Nanobody variants against a putative Se/S carrier protein

The starting design is a nanobody modelled with all three CDR loops and one framework face against a bacterial putative Se/S carrier protein-like domain-containing protein. Nothing here has been assayed: the structures and all effects on binding are a model's predictions.

Target sequence: MRKKELKAVVAFHTTAEAMKFEKACKREKVKGRLITVPREISAGCGFAWCSDLELKEKLREVCKMENIDSEIYEIYR

Starting nanobody: QVQLVESGGGLVQAGGSLRLSCAASGFTSGVRRMAWFRRAPGKEREFVAAIHTRSGNTYYADSVKGRFTISRDHAKNTVSLQMNSLRPEDTAVYYCAAAEGYRGSGGKINWLSYWGQGTRVTVSA

A model of the two together, with the target as the first chain:
């Protein structure tokens, strides 16, 4: 069974932002994946990006690079 | 009770095609997003495609763009994934997902996610 860990989760206002973020993460080699938004998070779209917690600051850098206004949460998954 | 049931998986040779279907039941009128995810052996689940139910807008992972097509039946109770030009790396269990948005306290939008049991797709070389 997979054990739950504290993860960095980026929530978006639109699905287009989520797709743009995923594309940027793949381009920049930032490990992670799109998920459905955890129920703990209120967001404009139903998809979010999930990475290991150690990457949280890198995720902020991608948001800044792509001019994406988003919130980053710490969620057990 | 909400249920998502996938069908259409199987064994196919590389270059072939399969069409997956997802039957949705038990939803209220709030389902806003339908999607396909997949999990290859030993890997994390990854996003494949999504469709917005009201606008009809579609979204694809780069790895499947141009080969896979997500669509929804006008009856709004099924979503399909047409998979063409299949490759061995498309081998995975494919999951149908739905995201239902609702307003919580204070006017914010919260999301509930529902998942099917998955259907296996094996693409042989």
């Amino acid at each position: 069974m997979r054990k739950k860990e504290l993860k960095a989760v980026v929530a978006f206002h639109t699905t287009a932002e989520a797709m743009k973020f995923e594309k940027a993460c793949k381009r920049e080699k930032v490990k992670g994946r799109l998920i459905t938004v955890p129920r703990e998070i209120s967001a404009g779209c139903g998809f979010a990006w999930c990475s290991d917690l150690e990457l949280k600051e890198k995720l902020r850098e991608v948001c800044k690079m792509e001019n994406i206004d988003s919130e980053i949460y710490e969620i057990y998954r | 009770q909400v249920q998502l049931v996938e069908s259409g998986g199987g064994l196919v040779q590389a270059g072939g095609s399969l069409r997956l279907s997802c039957a949705a039941s038990g939803f209220t009128s709030g389902v806003r997003r339908m999607a396909w995810f997949r999990r290859a052996p030993g890997k994390e689940r990854e996003f494949v495609a999504a469709i917005h139910t009201r606008s009809g807008n579609t979204y694809y992972a780069d790895s499947v763009k141009g080969r896979f097509t997500i669509s929804r039946d006008h009856a709004k109770n099924t979503v399909s994934l047409q998979m063409n030009s299949l490759r061995p790396e498309d081998t995975a269990v494919y999951y149908c997902a739905a995201a239902e948005g609702y307003r919580g306290s204070g006017g914010k939008i919260n999301w509930l996610s529902y998942w099917g049991q998955g259907t296996r797709v094996t693409v042989s070389a």

Numbering is sequential along each chain and follows no antibody scheme. Binder R33, A35, F37 and A50 surround target F47, a strand residue, while binder H52 and Y59 meet the helix bearing target T15 and M19. CDR3 lies along the target loop from V37 to G46. Both chains have an R33 and an F47; mutations always refer to the binder.

1. Problem: In CDR3, I109 shares a backbone hydrogen bond with target A43, and N110 hydrogen-bonds to target S42. What do I109->F and N110->R do? Solution: The variant comes out ahead in the prediction, and both mutations are kept. F109 only grazes the target loop, while R110 bonds to the backbone of target R39, and binder D62 meets target K23. Arginine's reach may help, though neither mutation is tested alone.

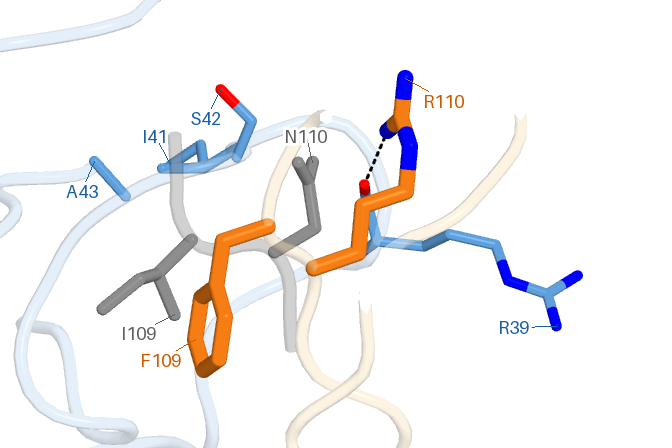
I109->F and N110->R beside target R39, S42 and A43, with old side chains gray, new ones orange and target residues blue. Dashes in these pictures mark polar contacts in a single prediction; a bond that most other predictions lack is treated as absent in the text.

2. Problem: In CDR1, binder R33 bonds to the backbone of target C45 and rests on target F47; in CDR3, L112 brushes target R39. How do R33->Y and L112->Q fare? Solution: They come out ahead and join the best design so far. Y33 lies against target G46 and F47 and bonds to the G46 backbone, while Q112 hydrogen-bonds to target R39. Aromatic packing, the new polar contact or both could be responsible.

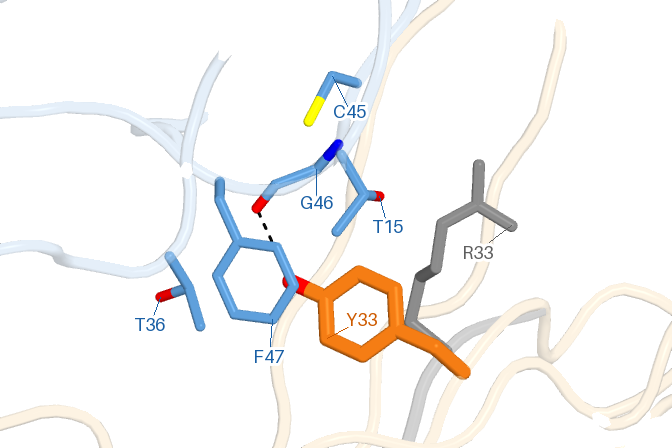
R33->Y beside target C45, G46 and F47.

3. Problem: Y59 in CDR2 leans on target T15 and M19. W111 in CDR3 covers target V37 and G44 to G46 and bonds to the A43 backbone. What follows from Y59->H with W111->P? Solution: This variant falls far behind and cannot be placed reliably on the target. Proline lacks both tryptophan's broad ring and a hydrogen-bond donor, a plausible cause, but the histidine may contribute.

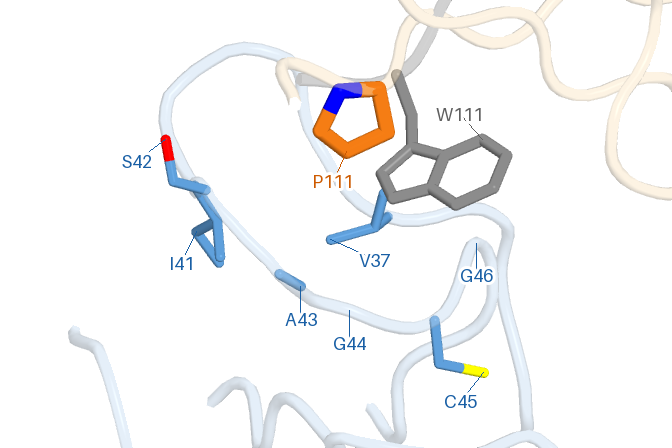
W111->P beside target V37 and I41 to G46.

4. Problem: In CDR3, K108 touches target S42, and F109 makes a backbone hydrogen bond to it. What about K108->I with F109->H? Solution: The pair comes out behind. I108 only skims target A43 and G44, H109 pairs backbones with target A43, and binder H52 loses its bond to target T15. Giving up the contacts with target S42 may be the cost.

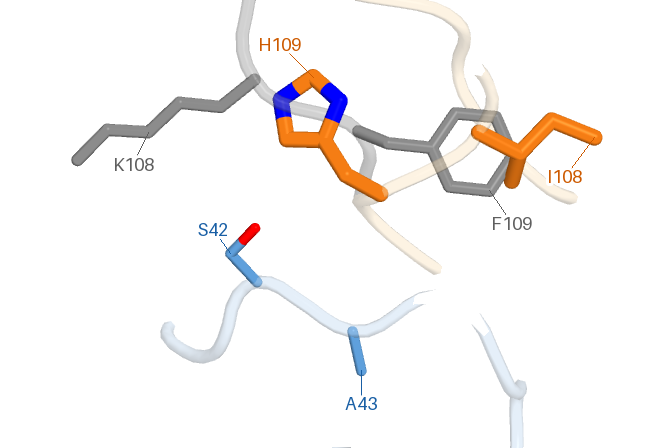
K108->I and F109->H near target S42 and A43.

5. Problem: Binder Y33 sits on target G46 and F47, and binder Y59 on target T15 and M19. Where do Y33->W and Y59->Q land? Solution: Far behind, with no dependable binding arrangement. Tryptophan may be too bulky and glutamine may cover the helix poorly, but the two effects cannot be separated here.

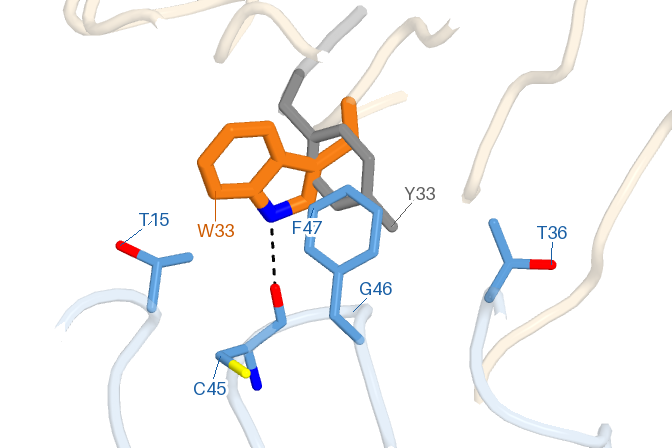
Y33->W among target T15, G46 and F47.

6. Problem: Binder Y33 bonds to the backbone of target G46, and binder F109 has its backbone bond to target S42. What happens with Y33->N and F109->L? Solution: The prediction puts them far behind. L109 preserves its bond, whereas N33 touches target F47 but no longer G46, which suggests the missing ring is the trouble.

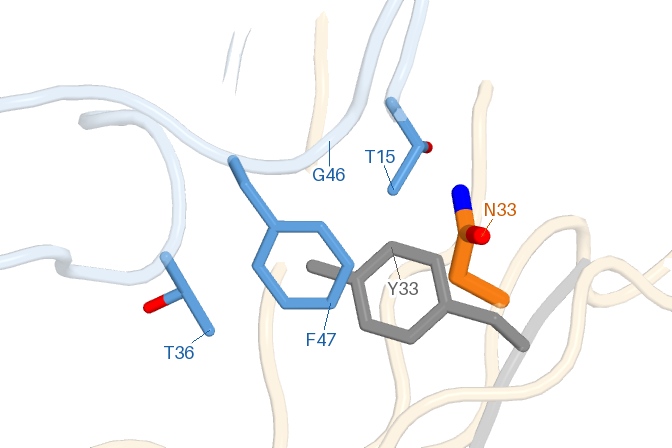
Y33->N near target G46 and F47.

7. Problem: S113 in CDR3 touches and hydrogen-bonds to target T36, while binder Y33 covers target G46 and F47. How does Y33->W do alongside S113->D? Solution: It comes out far behind, and its placement is uncertain. Both variants with W33 behave this way, hinting at crowding, although a charge beside target T36 could also hurt.

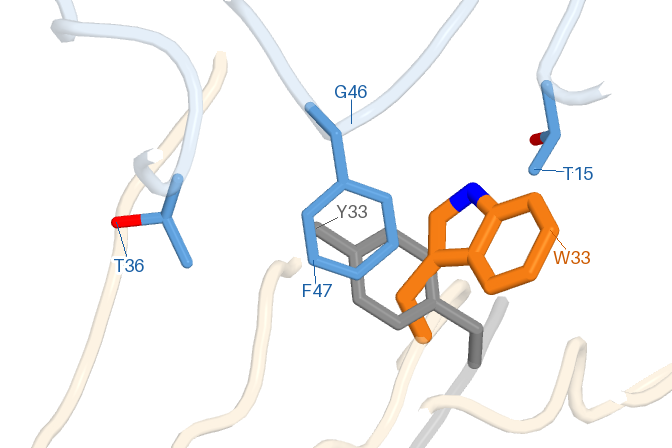
Y33->W beside target T36, G46 and F47.

8. Problem: H52 in CDR2 hydrogen-bonds to target T15, near where binder Y33 meets target G46 and F47. What if Y33->N accompanies H52->E? Solution: The variant ends up behind. Both new residues bond to target T15, but contact between position 33 and target G46 disappears, as does that between the two chains' F47 rings. Polar bonds seem not to repay the lost packing.

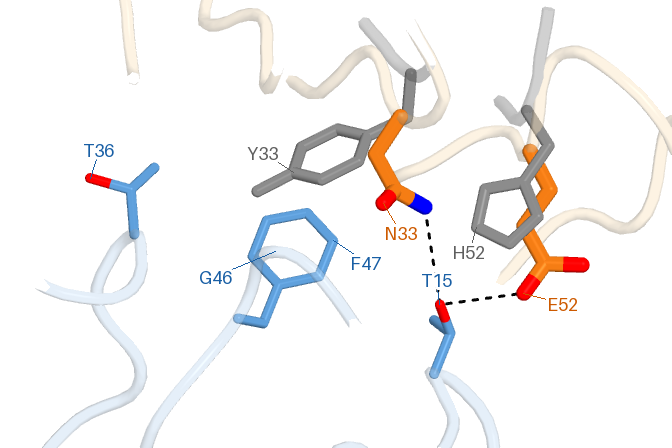
Y33->N and H52->E near target T15, G46 and F47.

9. Problem: Binder R110 bonds to the backbone of target R39 and E40, and binder F109 to target S42. What comes of F109->L with R110->I? Solution: They finish far behind in the prediction. L109 adds contacts with target A43 and G44, but I110 holds nothing steadily. The likely cause is that isoleucine's side chain cannot donate hydrogen bonds.

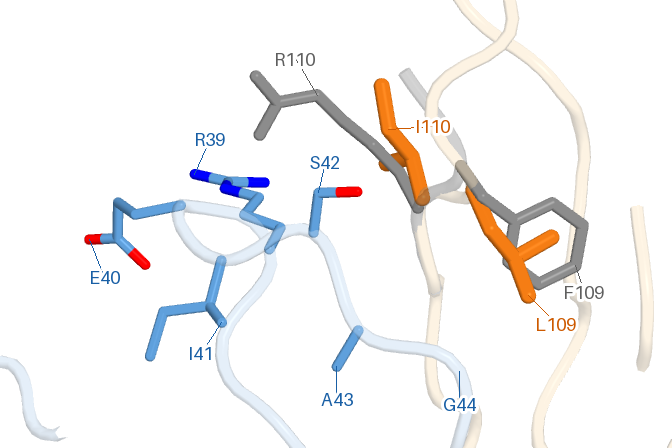
F109->L and R110->I along target R39 to G44.

10. Problem: Binder Y59 lies across target T15 and M19. What does Y59->H do alone? Solution: This mutation leaves the design far behind. H59 touches the same residues, though binder H52 loses its bond to target T15. The smaller, more polar ring may suit methionine less well, but the contacts hardly explain so large a drop.

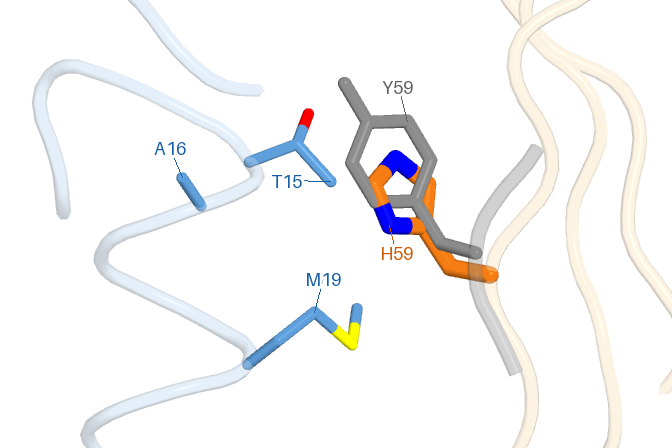
Y59->H beside target T15, A16 and M19.

11. Problem: A50 in CDR2 sets its methyl group against target F47. How does A50->G compare? Solution: It comes out far behind, and the model settles on no convincing complex. Glycine probably leaves a gap beside the ring or makes the binder's strand too flexible.

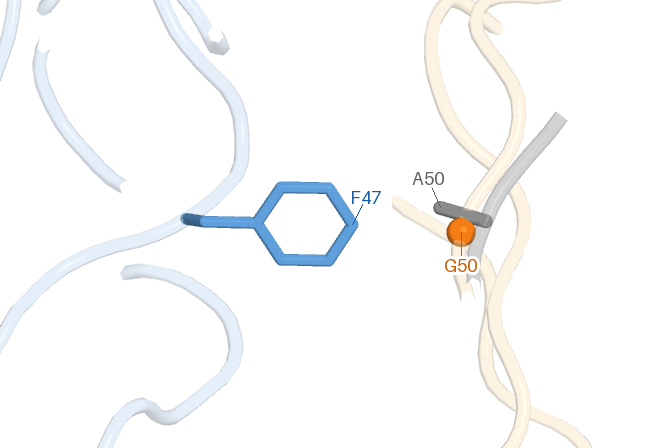
A50->G beside target F47.

12. Problem: A99 in CDR3 makes no lasting contact with the target. What does A99->L bring? Solution: The variant comes out ahead and becomes the best design so far. L99 reaches target T36, G46 and F47, apparently filling spare room with nonpolar surface. Binder Y33 now also rests on target T15, and binder W111 bonds to the backbone of target C45, while binder H52 and Q112 lose their hydrogen bonds.

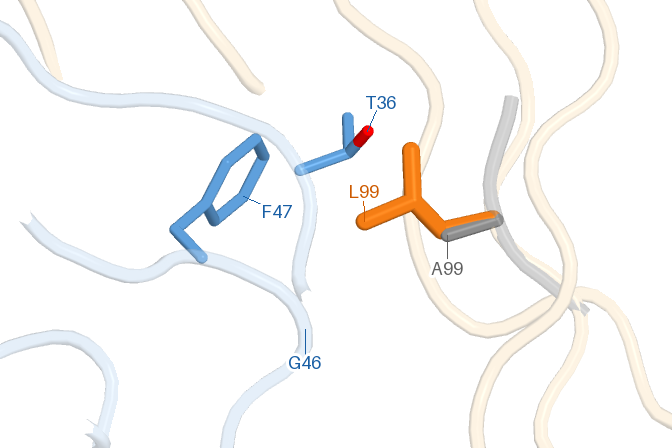
A99->L among target T36, G46 and F47.

13. Problem: Binder Y33 contacts target T15, G46 and F47, and binder R110 holds the backbone of target R39 and E40. What of Y33->L with R110->K? Solution: The prediction is about level, so neither is kept. L33 still meets target F47, K110 bonds to the backbone of target R39, and binder H52 regains target T15. Each replacement seems to preserve the essential chemistry, one hydrophobic and the other a long, positive donor.

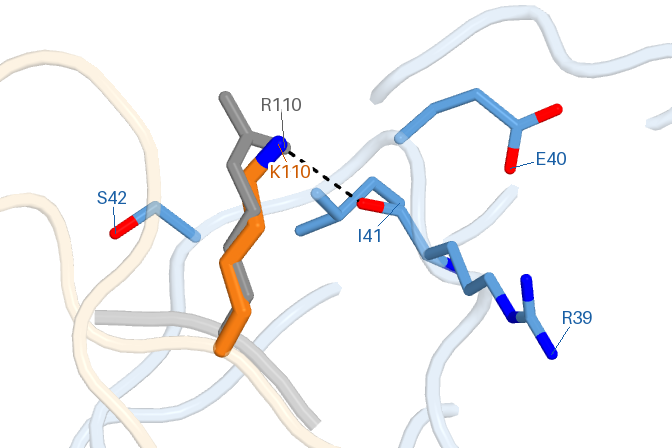
R110->K beside target R39 to S42.

14. Problem: Binder L99 touches target T36, G46 and F47, and binder F109 makes backbone bonds with target S42 and A43. How do L99->I and F109->R compare? Solution: They come out roughly even and are not adopted. I99 misses only target G46, and R109 retains both bonds, probably because main-chain bonding asks little of the side chain.

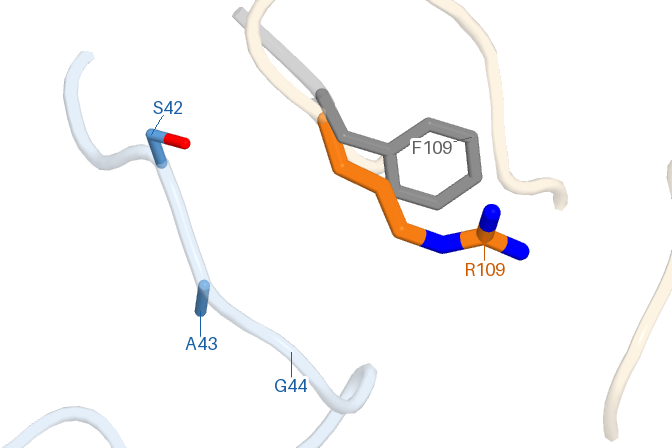
F109->R near target S42, A43 and G44.

15. Problem: Given those backbone bonds from binder F109 to target S42 and A43, what does F109->L do by itself? Solution: It about ties with the best design so far, and F109 stays. L109 keeps both bonds and also touches target G44. This suggests that its partner mutations caused the losses in variants 6 and 9, although those lacked L99.

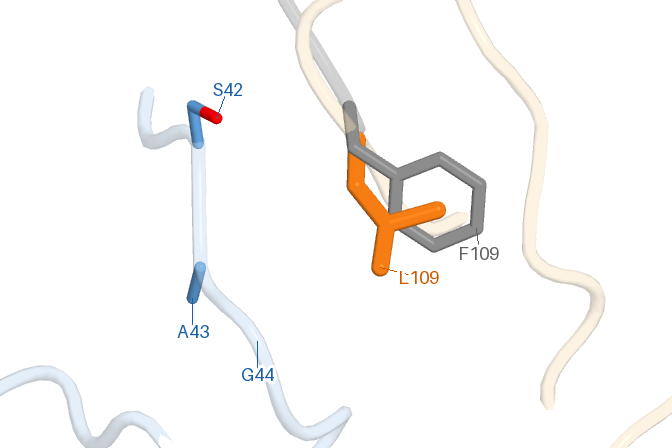
F109->L near target S42, A43 and G44.

16. Problem: Binder Y33 and L99 both press on target G46 and F47. Where do Y33->K and L99->I leave the design? Solution: Behind in the prediction. K33 bonds to target T15 and the C45 backbone, but neither new residue touches target G46, and CDR3 loses bonds to target R39, S42 and A43. Since variant 14 tolerates I99, a charge beside target F47 is the likelier cause.

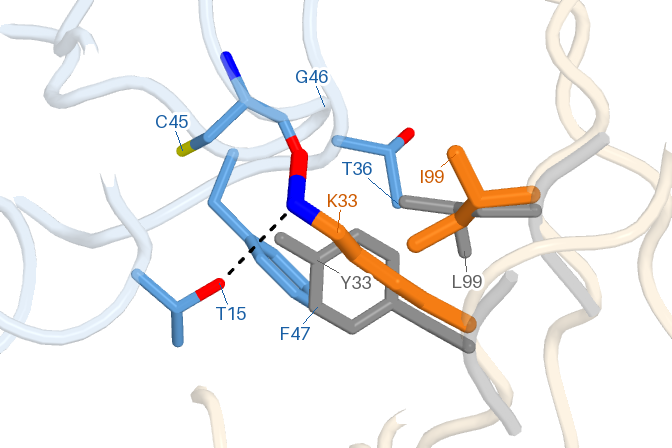
Y33->K and L99->I among target T15, T36, C45, G46 and F47.

17. Problem: Binder Q112 now only grazes target R39, and binder S113 rests on target T36. What do Q112->E and S113->A change? Solution: The variant comes out about level and is set aside. E112 forms a salt bridge with target R39, and A113 still meets target T36. Competition from water may limit the bridge's value, or the mutations may offset each other.

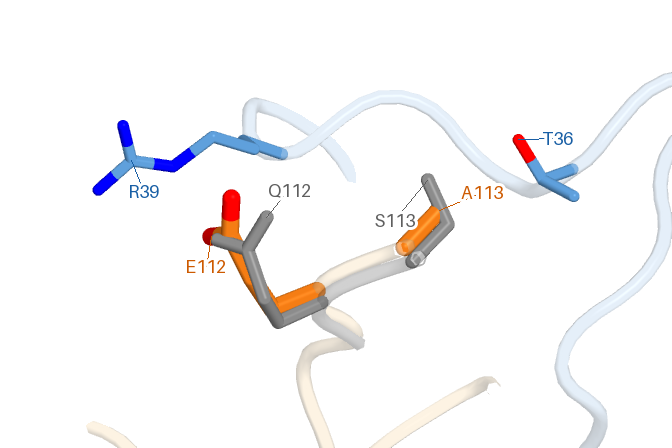
Q112->E and S113->A beside target T36 and R39.

18. Problem: Binder Y59 still covers target T15 and M19. How does Y59->Q fare alone? Solution: It comes out behind. Q59 reaches both residues, but binder Y33 stops packing against target T15, and binder E44 loses its salt bridge to target R33. As with histidine, the helix appears to prefer tyrosine's broad face.

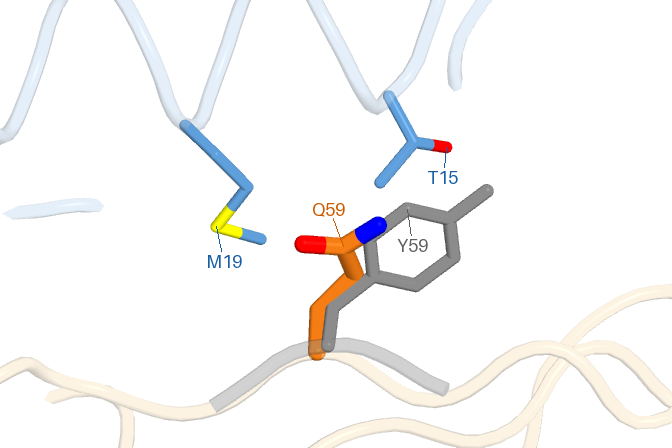
Y59->Q beside target T15 and M19.

The best design overall is variant 12, which carries R33->Y, A99->L, I109->F, N110->R and L112->Q. It comes out far ahead of the start in the prediction, with a confidently modelled interface.

Final sequence: QVQLVESGGGLVQAGGSLRLSCAASGFTSGVRYMAWFRRAPGKEREFVAAIHTRSGNTYYADSVKGRFTISRDHAKNTVSLQMNSLRPEDTAVYYCAALEGYRGSGGKFRWQSYWGQGTRVTVSA

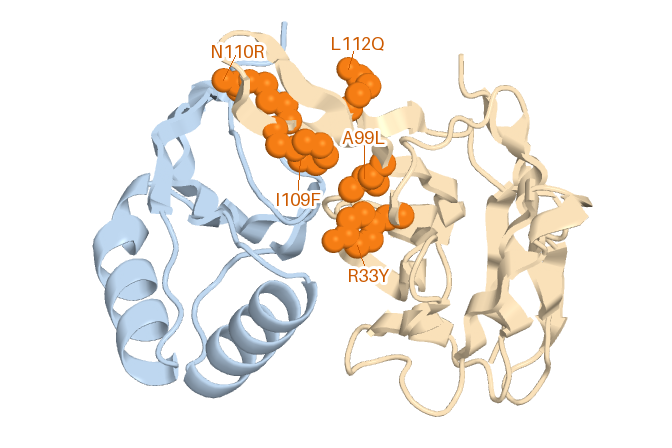
The final complex, with the target pale blue, the binder pale orange and side chains that differ from the start as orange spheres.

What, then, does this target want? The predictions favor a snug, mostly nonpolar enclosure for target F47, made from binder Y33, A35, F37, F47, A50 and L99. Leucine is preferred to alanine at 99, and isoleucine appears acceptable. Position 33 suits tyrosine and perhaps leucine, whereas every variant with tryptophan, asparagine or lysine there falls behind, always alongside a second mutation. Against the target helix, tyrosine at 59 is favored over histidine or glutamine.

Along the target loop, the predictions favor keeping binder W111 and a long, positive donor at 110, though both conclusions rest on paired mutations. Binder position 109 works through backbone bonds and accepts several side chains, and 112 and 113 also allow some freedom. Avoid glycine at 50, be wary of isoleucine at 110 and proline at 111, and do not expect extra polar bonds to make up for lost packing around target F47.